# Editing a nanobody against a Halomonas DUF995 protein

The target, a DUF995 domain-containing protein from Halomonas: MRVQVSSITGICLAAALSTLSASTFADTDTNDERLSGEEIRELVWGNQVQGEMAGGEAYSEVYLPDGEIVGDGYSGEATIVDDTMCFDYGGEEIDCYGVRRNSEGDIEWIKDDEVAGFGTISDAP

The starting nanobody: QLQLVESGGGLVQAGGSMRLSCAASRNIVNYIMGWHRQAPGKQRELVAKISGTSTDYADSVKGRFTISRDNTKNTVYLQMNSLKVEDTAVYYCAAWLLFSLPEYWGQGTQVTVSS

Structure prediction before any mutation:
Amino acid sequence: MRVQVSSITGICLAAALSTLSASTFADTDTNDERLSGEEIRELVWGNQVQGEMAGGEAYSEVYLPDGEIVGDGYSGEATIVDDTMCFDYGGEEIDCYGVRRNSEGDIEWIKDDEVAGFGTISDAP
Amino acid sequence: QLQLVESGGGLVQAGGSMRLSCAASRNIVNYIMGWHRQAPGKQRELVAKISGTSTDYADSVKGRFTISRDNTKNTVYLQMNSLKVEDTAVYYCAAWLLFSLPEYWGQGTQVTVSS
């Protein structure tokens, strides 16, 4: 006596399930949303950023947990004001930038709704 | 305001050397310092810049010019070697902070390279 197992080659939901996998992918091309001040602190403080400003200036800075900026032979103070990061190198003016991450996870510095520079973040040395 | 005063320009024979100085009125340790030049009928161009200990040069001067600074004297230097007639220009000292464009300028010093 043989047991037949008719596998119902059904057609079990293959079409319906494929529609559930739509689309978490659209956000990776551009990210227009700036980080909040809390998100900026969590991302940048305690870390290193290396990059280039829009004018062609290469830089490498470490942002210490107390807000000190450590550059190559120079220093400054970083603060959060609202949803911006402000840079004080001891000049007469303090410049503040929005922060955005691009699709590669790099930092973009935003001023006046324009990208003013970019950087790659890494652990502080 | 930060003030910059250039000195050391003048007339020099091609193949010769010259050192320019830029005296700053305040501490410059946190500034990017640069030398720009403007030849007759041409746009001003960046020649060399220094940020901390990191330096960068225009291709036309690499290997011939050296930028340096002495933070204890608030002074930046441009050592120019193997000078060419095309190096003839007014040379300007400039200073800026990382997240800005060049903001402070000296009055300029003339460098004339004769053949």

All structures and binding outcomes here are computed, not measured. Numbering runs sequentially along each chain rather than by an antibody scheme.

## The site

The target's strands present M53, Y59, F87, Y97 and W109 alongside acidic E57, E61 and D95. Its loops add Y74, Y89, D72, E92 and E93. The nanobody sets CDR3 against the aromatic cluster, CDR1 against Y74 and Y89, and CDR2 against E57 and D72.

Each trial edits the best design so far, called the reference, which is initially the starting nanobody.

## Trial 1: N30S/I32L/G52L

Binder N30 rests on target Y74 and Y89 and hydrogen-bonds to the S75 and Y89 backbones. Binder I32 meets target E57, and G52 grazes D72 and G73. With N30S/I32L/G52L in place, predicted engagement is far worse than the reference's.

No reliable pose emerges. Serine may be too short for asparagine's hydrogen bonds, but any of the edits could be responsible.

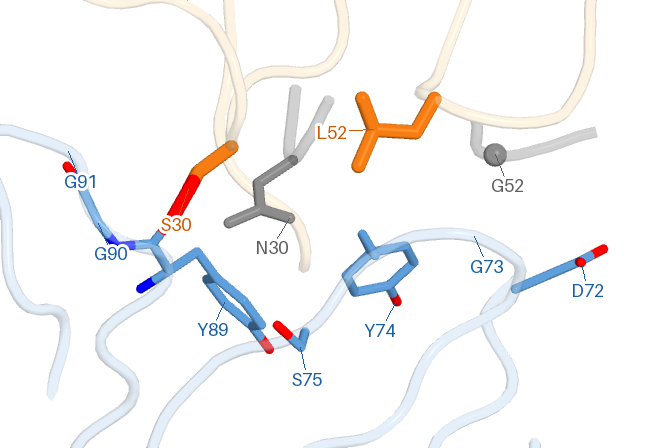
N30S and G52L, with old side chains gray and new ones orange, near target D72, Y74, S75 and Y89 in blue. Dashes in these pictures mark polar contacts in a single prediction; the discussion ignores those that don't recur across predictions.

## Trial 2: S54Y

CDR2 residue S54 lightly touches target D72. As for S54Y, it is predicted to bind more loosely than the reference.

Its placement is uncertain; a bulky ring may fit poorly at this edge of the site.

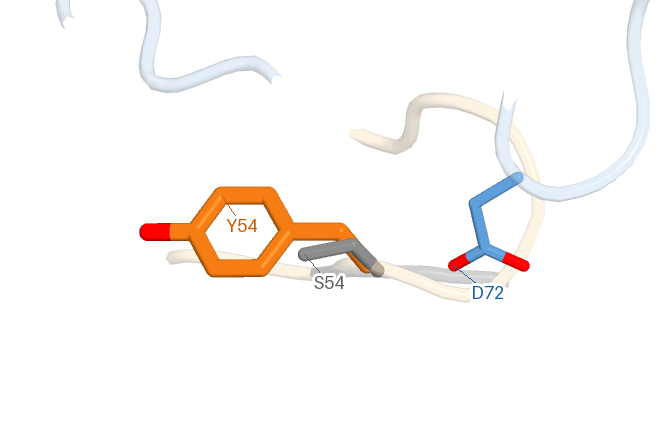
S54Y laid onto the reference pose, beside target D72.

## Trial 3: G52A

G52A adds a methyl group where CDR2 skims target D72 and G73. The bottom line is far poorer predicted binding.

The complex cannot be modelled with confidence. Glycine may allow a close approach or a backbone turn that alanine resists.

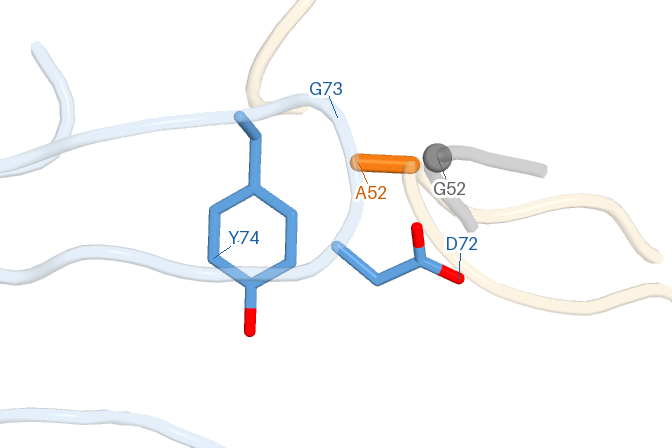
G52A laid onto the reference pose, near target D72, G73 and Y74.

## Trial 4: Y104F

Y104F removes the hydroxyl from a CDR3 residue that just reaches target E92. Of the reference and this variant, the better predicted binder is the reference, by far.

The variant has no dependable pose, and the faint original contact does not explain so large a loss.

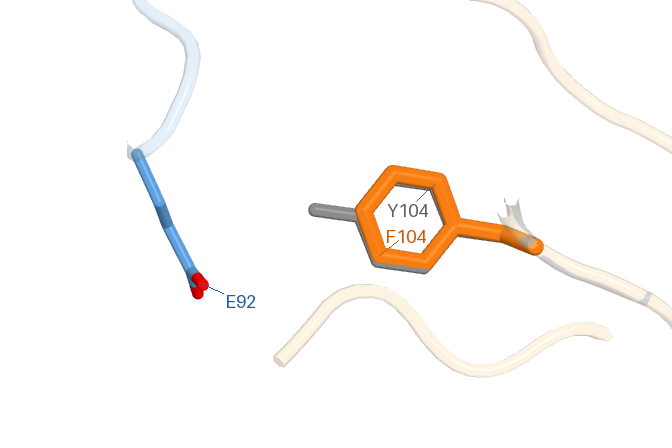
Y104F laid onto the reference pose, beside target E92.

## Trial 5: L97I

CDR3 residue L97 lies against target Y89. With L97I in place, the target is expected to be engaged far less well.

No clear docking results. Isoleucine branches nearer the backbone, which may disturb the loop or its fit against the ring.

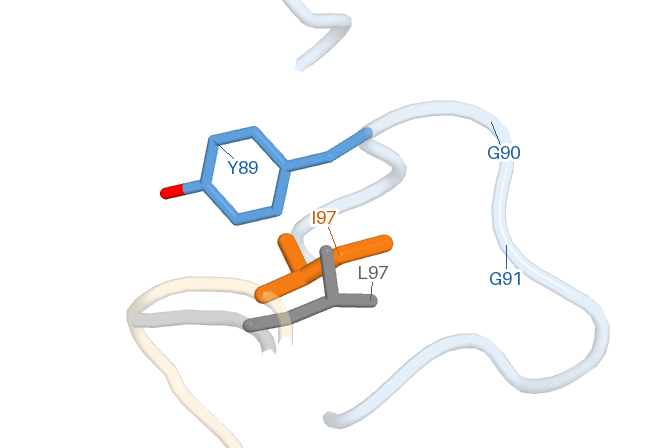
L97I near target Y89, G90 and G91.

## Trial 6: V29S/F99L/P102H

In CDR3, F99 nestles among target M53, F87, Y89, Y97 and W109, with a backbone hydrogen bond to Y97, while P102 has no steady partner. CDR1's V29 brushes target G73 and Y74. As for V29S/F99L/P102H, modelled binding is looser.

The new contacts are unresolved. Losing the ring is a plausible cause, though it is not isolated here.

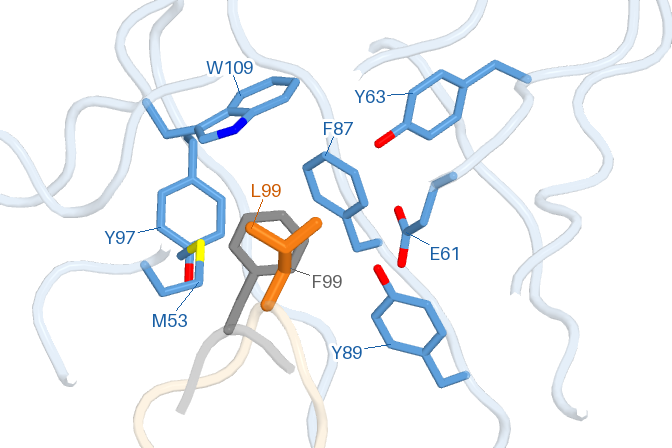
F99L among target M53, F87, Y89, Y97 and W109.

## Trial 7: G52N

G52N puts an amide where the binder's glycine grazes target D72 and G73. The upshot is poorer predicted binding.

The pose is again uncertain. Asparagine costs less than the smaller alanine, so backbone shape may matter more than bulk: it adopts glycine-like turns more readily.

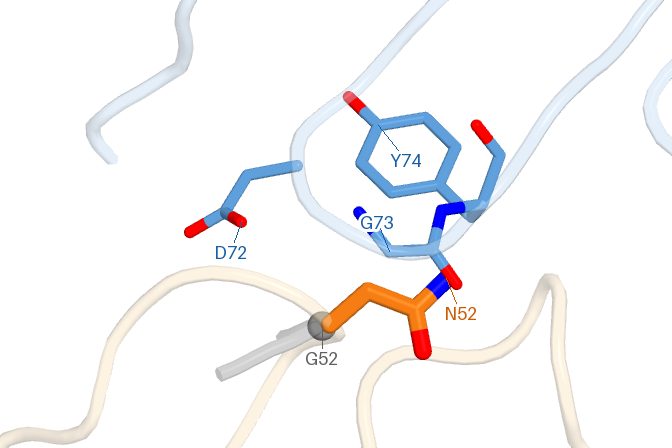
G52N laid onto the reference pose, near target D72, G73 and Y74.

## Trial 8: V29F/I32F/F99V

These edits add rings at binder V29, near target G73 and Y74, and at I32, against target E57, while taking F99's ring out of the aromatic cluster. Between reference and variant, the prediction strongly favors the reference.

No trustworthy pose is found. Valine may underfill the cluster, or the new rings may crowd CDR1.

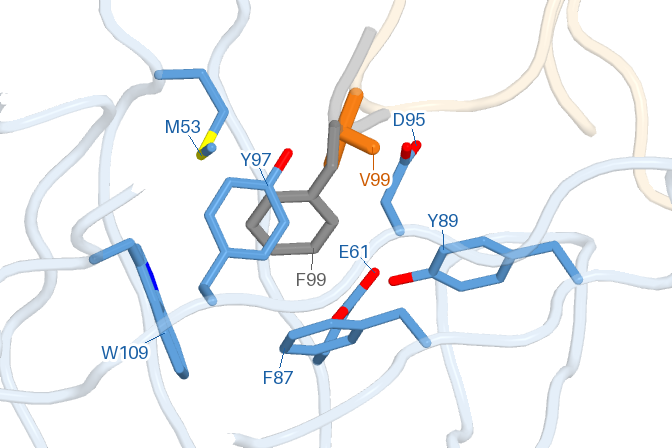
F99V among target M53, F87, Y89, Y97 and W109.

## Trial 9: F99Y

This edit adds only a hydroxyl to the binder ring lodged among target M53, F87, Y89, Y97 and W109. With F99Y in place, computed engagement is far worse.

The variant cannot be placed reliably. Perhaps the rigid ring points its hydroxyl where there is no room.

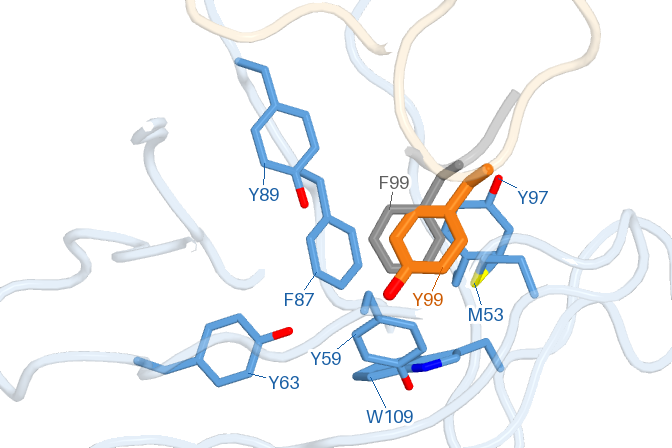
F99Y laid onto the reference pose, among target M53, Y59, Y63, F87 and W109.

## Trial 10: F99P

Binder F99 supplies both aromatic packing and a backbone hydrogen bond to target Y97. As for F99P, it is predicted to bind far more loosely.

There is no convincing pose. Proline is short, lacks a backbone NH and restricts the loop, any of which could hurt.

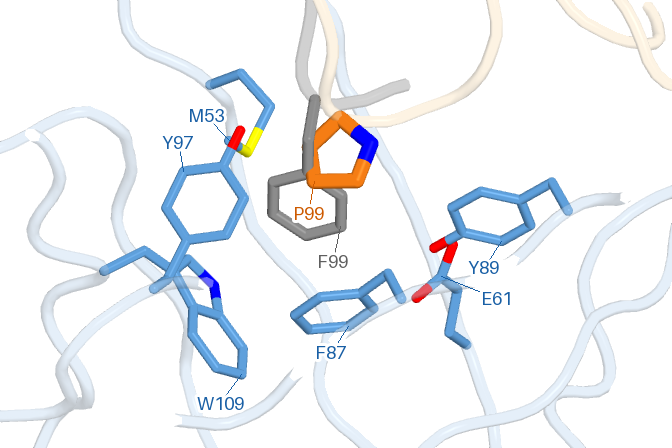
F99P among target M53, F87, Y89, Y97 and W109.

## Trial 11: T53G/L98I/F99K

Binder T53 hydrogen-bonds to target D72, L98 contacts target M53, Y59, E61 and Y89, and F99 fills the aromatic cluster. The bottom line on T53G/L98I/F99K is improved predicted binding, and it becomes the reference.

K99 keeps contact with target M53, F87 and Y97, including the backbone bond, and adds a salt bridge to E61 and a hydrogen bond to Y89. I98 lies against target Y59, Y74 and Y89, and G53 only skims D72. Binder S100 gains a hydrogen bond to target D95, while N30 loses its packing against Y89.

Lysine plausibly suits an aromatic pocket with an acid beside it, offering a flexible carbon chain and a positive tip. The gain, however, belongs to the edits together.

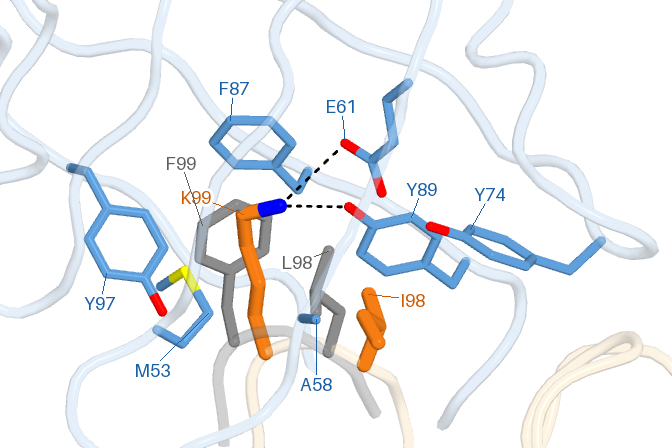
F99K and L98I among target M53, E61, Y74, F87, Y89 and Y97.

## Trial 12: E103D

E103D shortens a CDR3 acid that has no lasting target contact in the reference. Of the two designs, the reference is predicted to be much the better binder.

The variant's pose is unreliable, and the contacts offer no explanation.

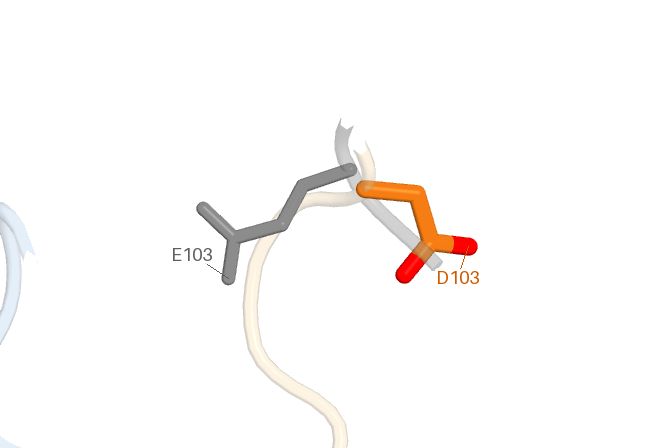
E103D laid onto the reference pose, with no target residue close enough to draw.

## Trial 13: P102K

CDR3 residue P102 makes no steady contact with the target. With P102K in place, predicted engagement is better, and this variant becomes the reference.

K102 forms a salt bridge with target E92, and binder Y104 now rests against that glutamate. Positive charge may suit this acidic loop, or removing proline may let CDR3 settle.

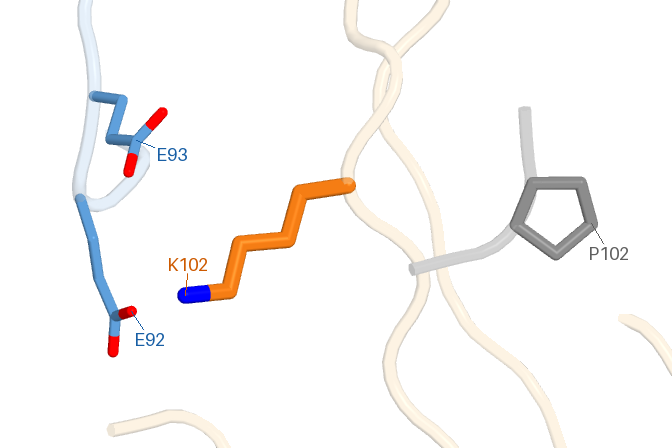
P102K near target E92 and E93, with the old binder laid onto the new pose.

## Trial 14: K102H

Binder K102 pairs with target E92. As for K102H, it is expected to bind about as well as the reference, so lysine stays.

H102 has no steady target contact. The salt bridge therefore seems dispensable, and the preceding gain may owe more to losing proline.

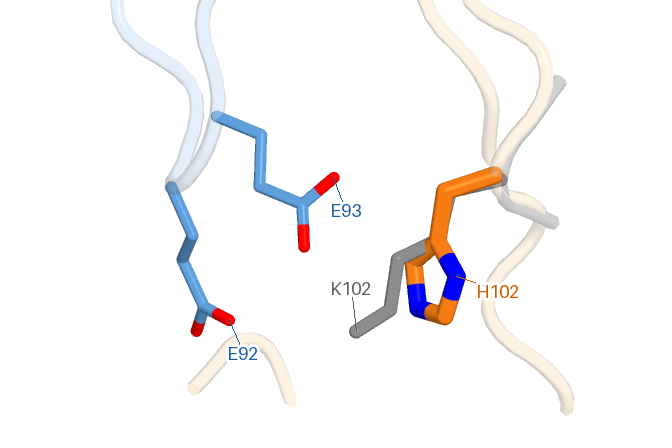
K102H near target E92 and E93.

## Trial 15: I98R/K99W/S100R

Binder I98 touches target E57, Y59, Y74 and Y89. K99 reaches through the aromatic cluster to target E61, and S100 hydrogen-bonds to target D95. The net result of I98R/K99W/S100R is far poorer predicted binding.

No credible pose appears. These large neighbors may overfill the site despite arginine's complementary charge, though their effects cannot be separated.

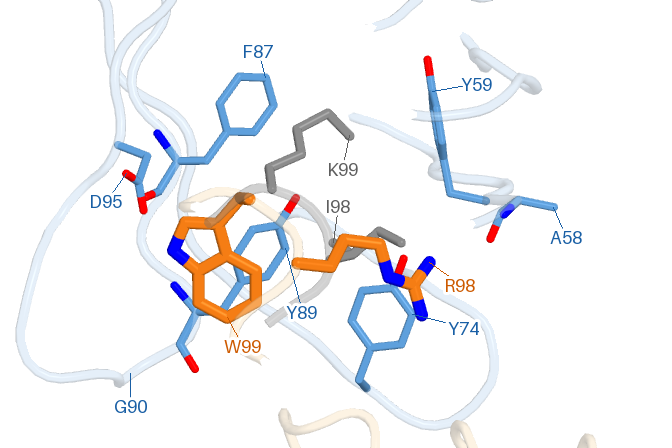
K99W and I98R laid onto the reference pose, near target Y59, Y74, F87, Y89 and D95.

## Trial 16: I98G

I98G removes the binder side chain lying against target E57, Y59, Y74 and Y89. Of the reference and this variant, the better predicted binder is the variant, which is carried forward.

G98 only brushes target E61, Y74 and Y89. Binder I32 shifts from target E57 to Y74, and S51 gains a hydrogen bond to the target's D72 backbone. K99 now packs against E61, losing that salt bridge and its backbone bond to Y97. Glycine may let the surrounding loops seat better, outweighing the lost contacts.

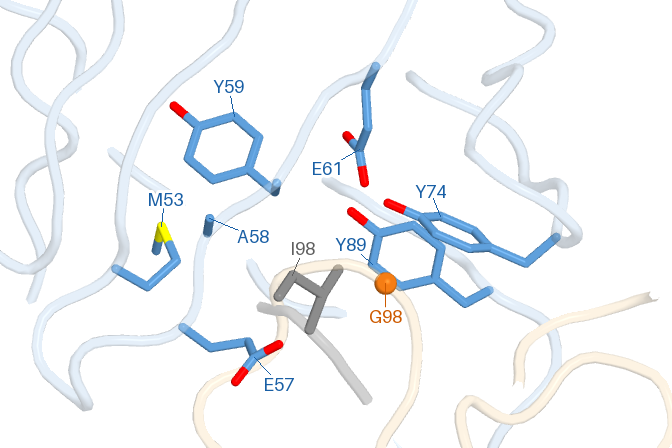
I98G near target E57, Y59, E61, Y74 and Y89.

## The resulting design

The best design carries T53G/L98G/F99K/P102K: QLQLVESGGGLVQAGGSMRLSCAASRNIVNYIMGWHRQAPGKQRELVAKISGGSTDYADSVKGRFTISRDNTKNTVYLQMNSLKVEDTAVYYCAAWLGKSLKEYWGQGTQVTVSS

It is predicted to bind far better than the starting nanobody, and its interface is modelled with confidence.

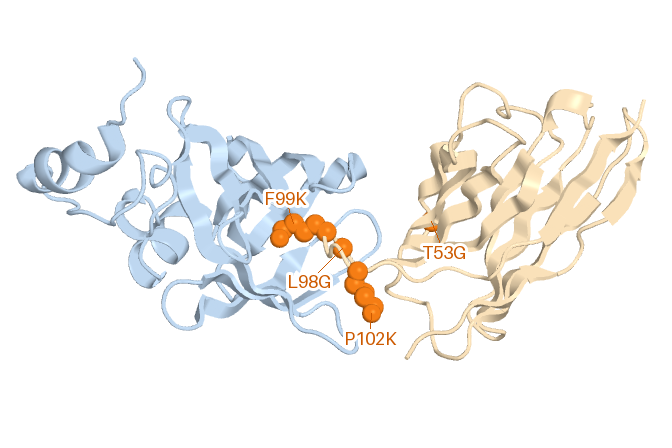
The final complex, with the target pale blue, the binder pale orange and side chains that differ from the start as orange spheres.

## What this target wants from a binder

The predictions favor a CDR3 anchored by a long, flexible side chain at position 99. Lysine, though never tested alone, ends up against target M53, Y59, E61, F87 and W109. Around it, binder W96, L97 and L101 cover target E57, Y89 and M53 respectively, and the small, polar S100 bonds to D95. Glycine is favored over isoleucine at 98, and lysine or histidine over proline at 102.

The modelled rim is largely polar. Binder R26 and K49 form salt bridges with target E92 and E57, while S51 and S54 hydrogen-bond to D72. Binder N30 and I32 rest on target Y74, with N30 also bonding to the S75 and Y89 backbones.

The predictions disfavor replacing binder G52, putting tyrosine at 54, putting tyrosine or proline at 99, and enlarging 98 through 100 together. They also favor keeping L97, E103 and Y104, where even conservative edits carry large predicted costs.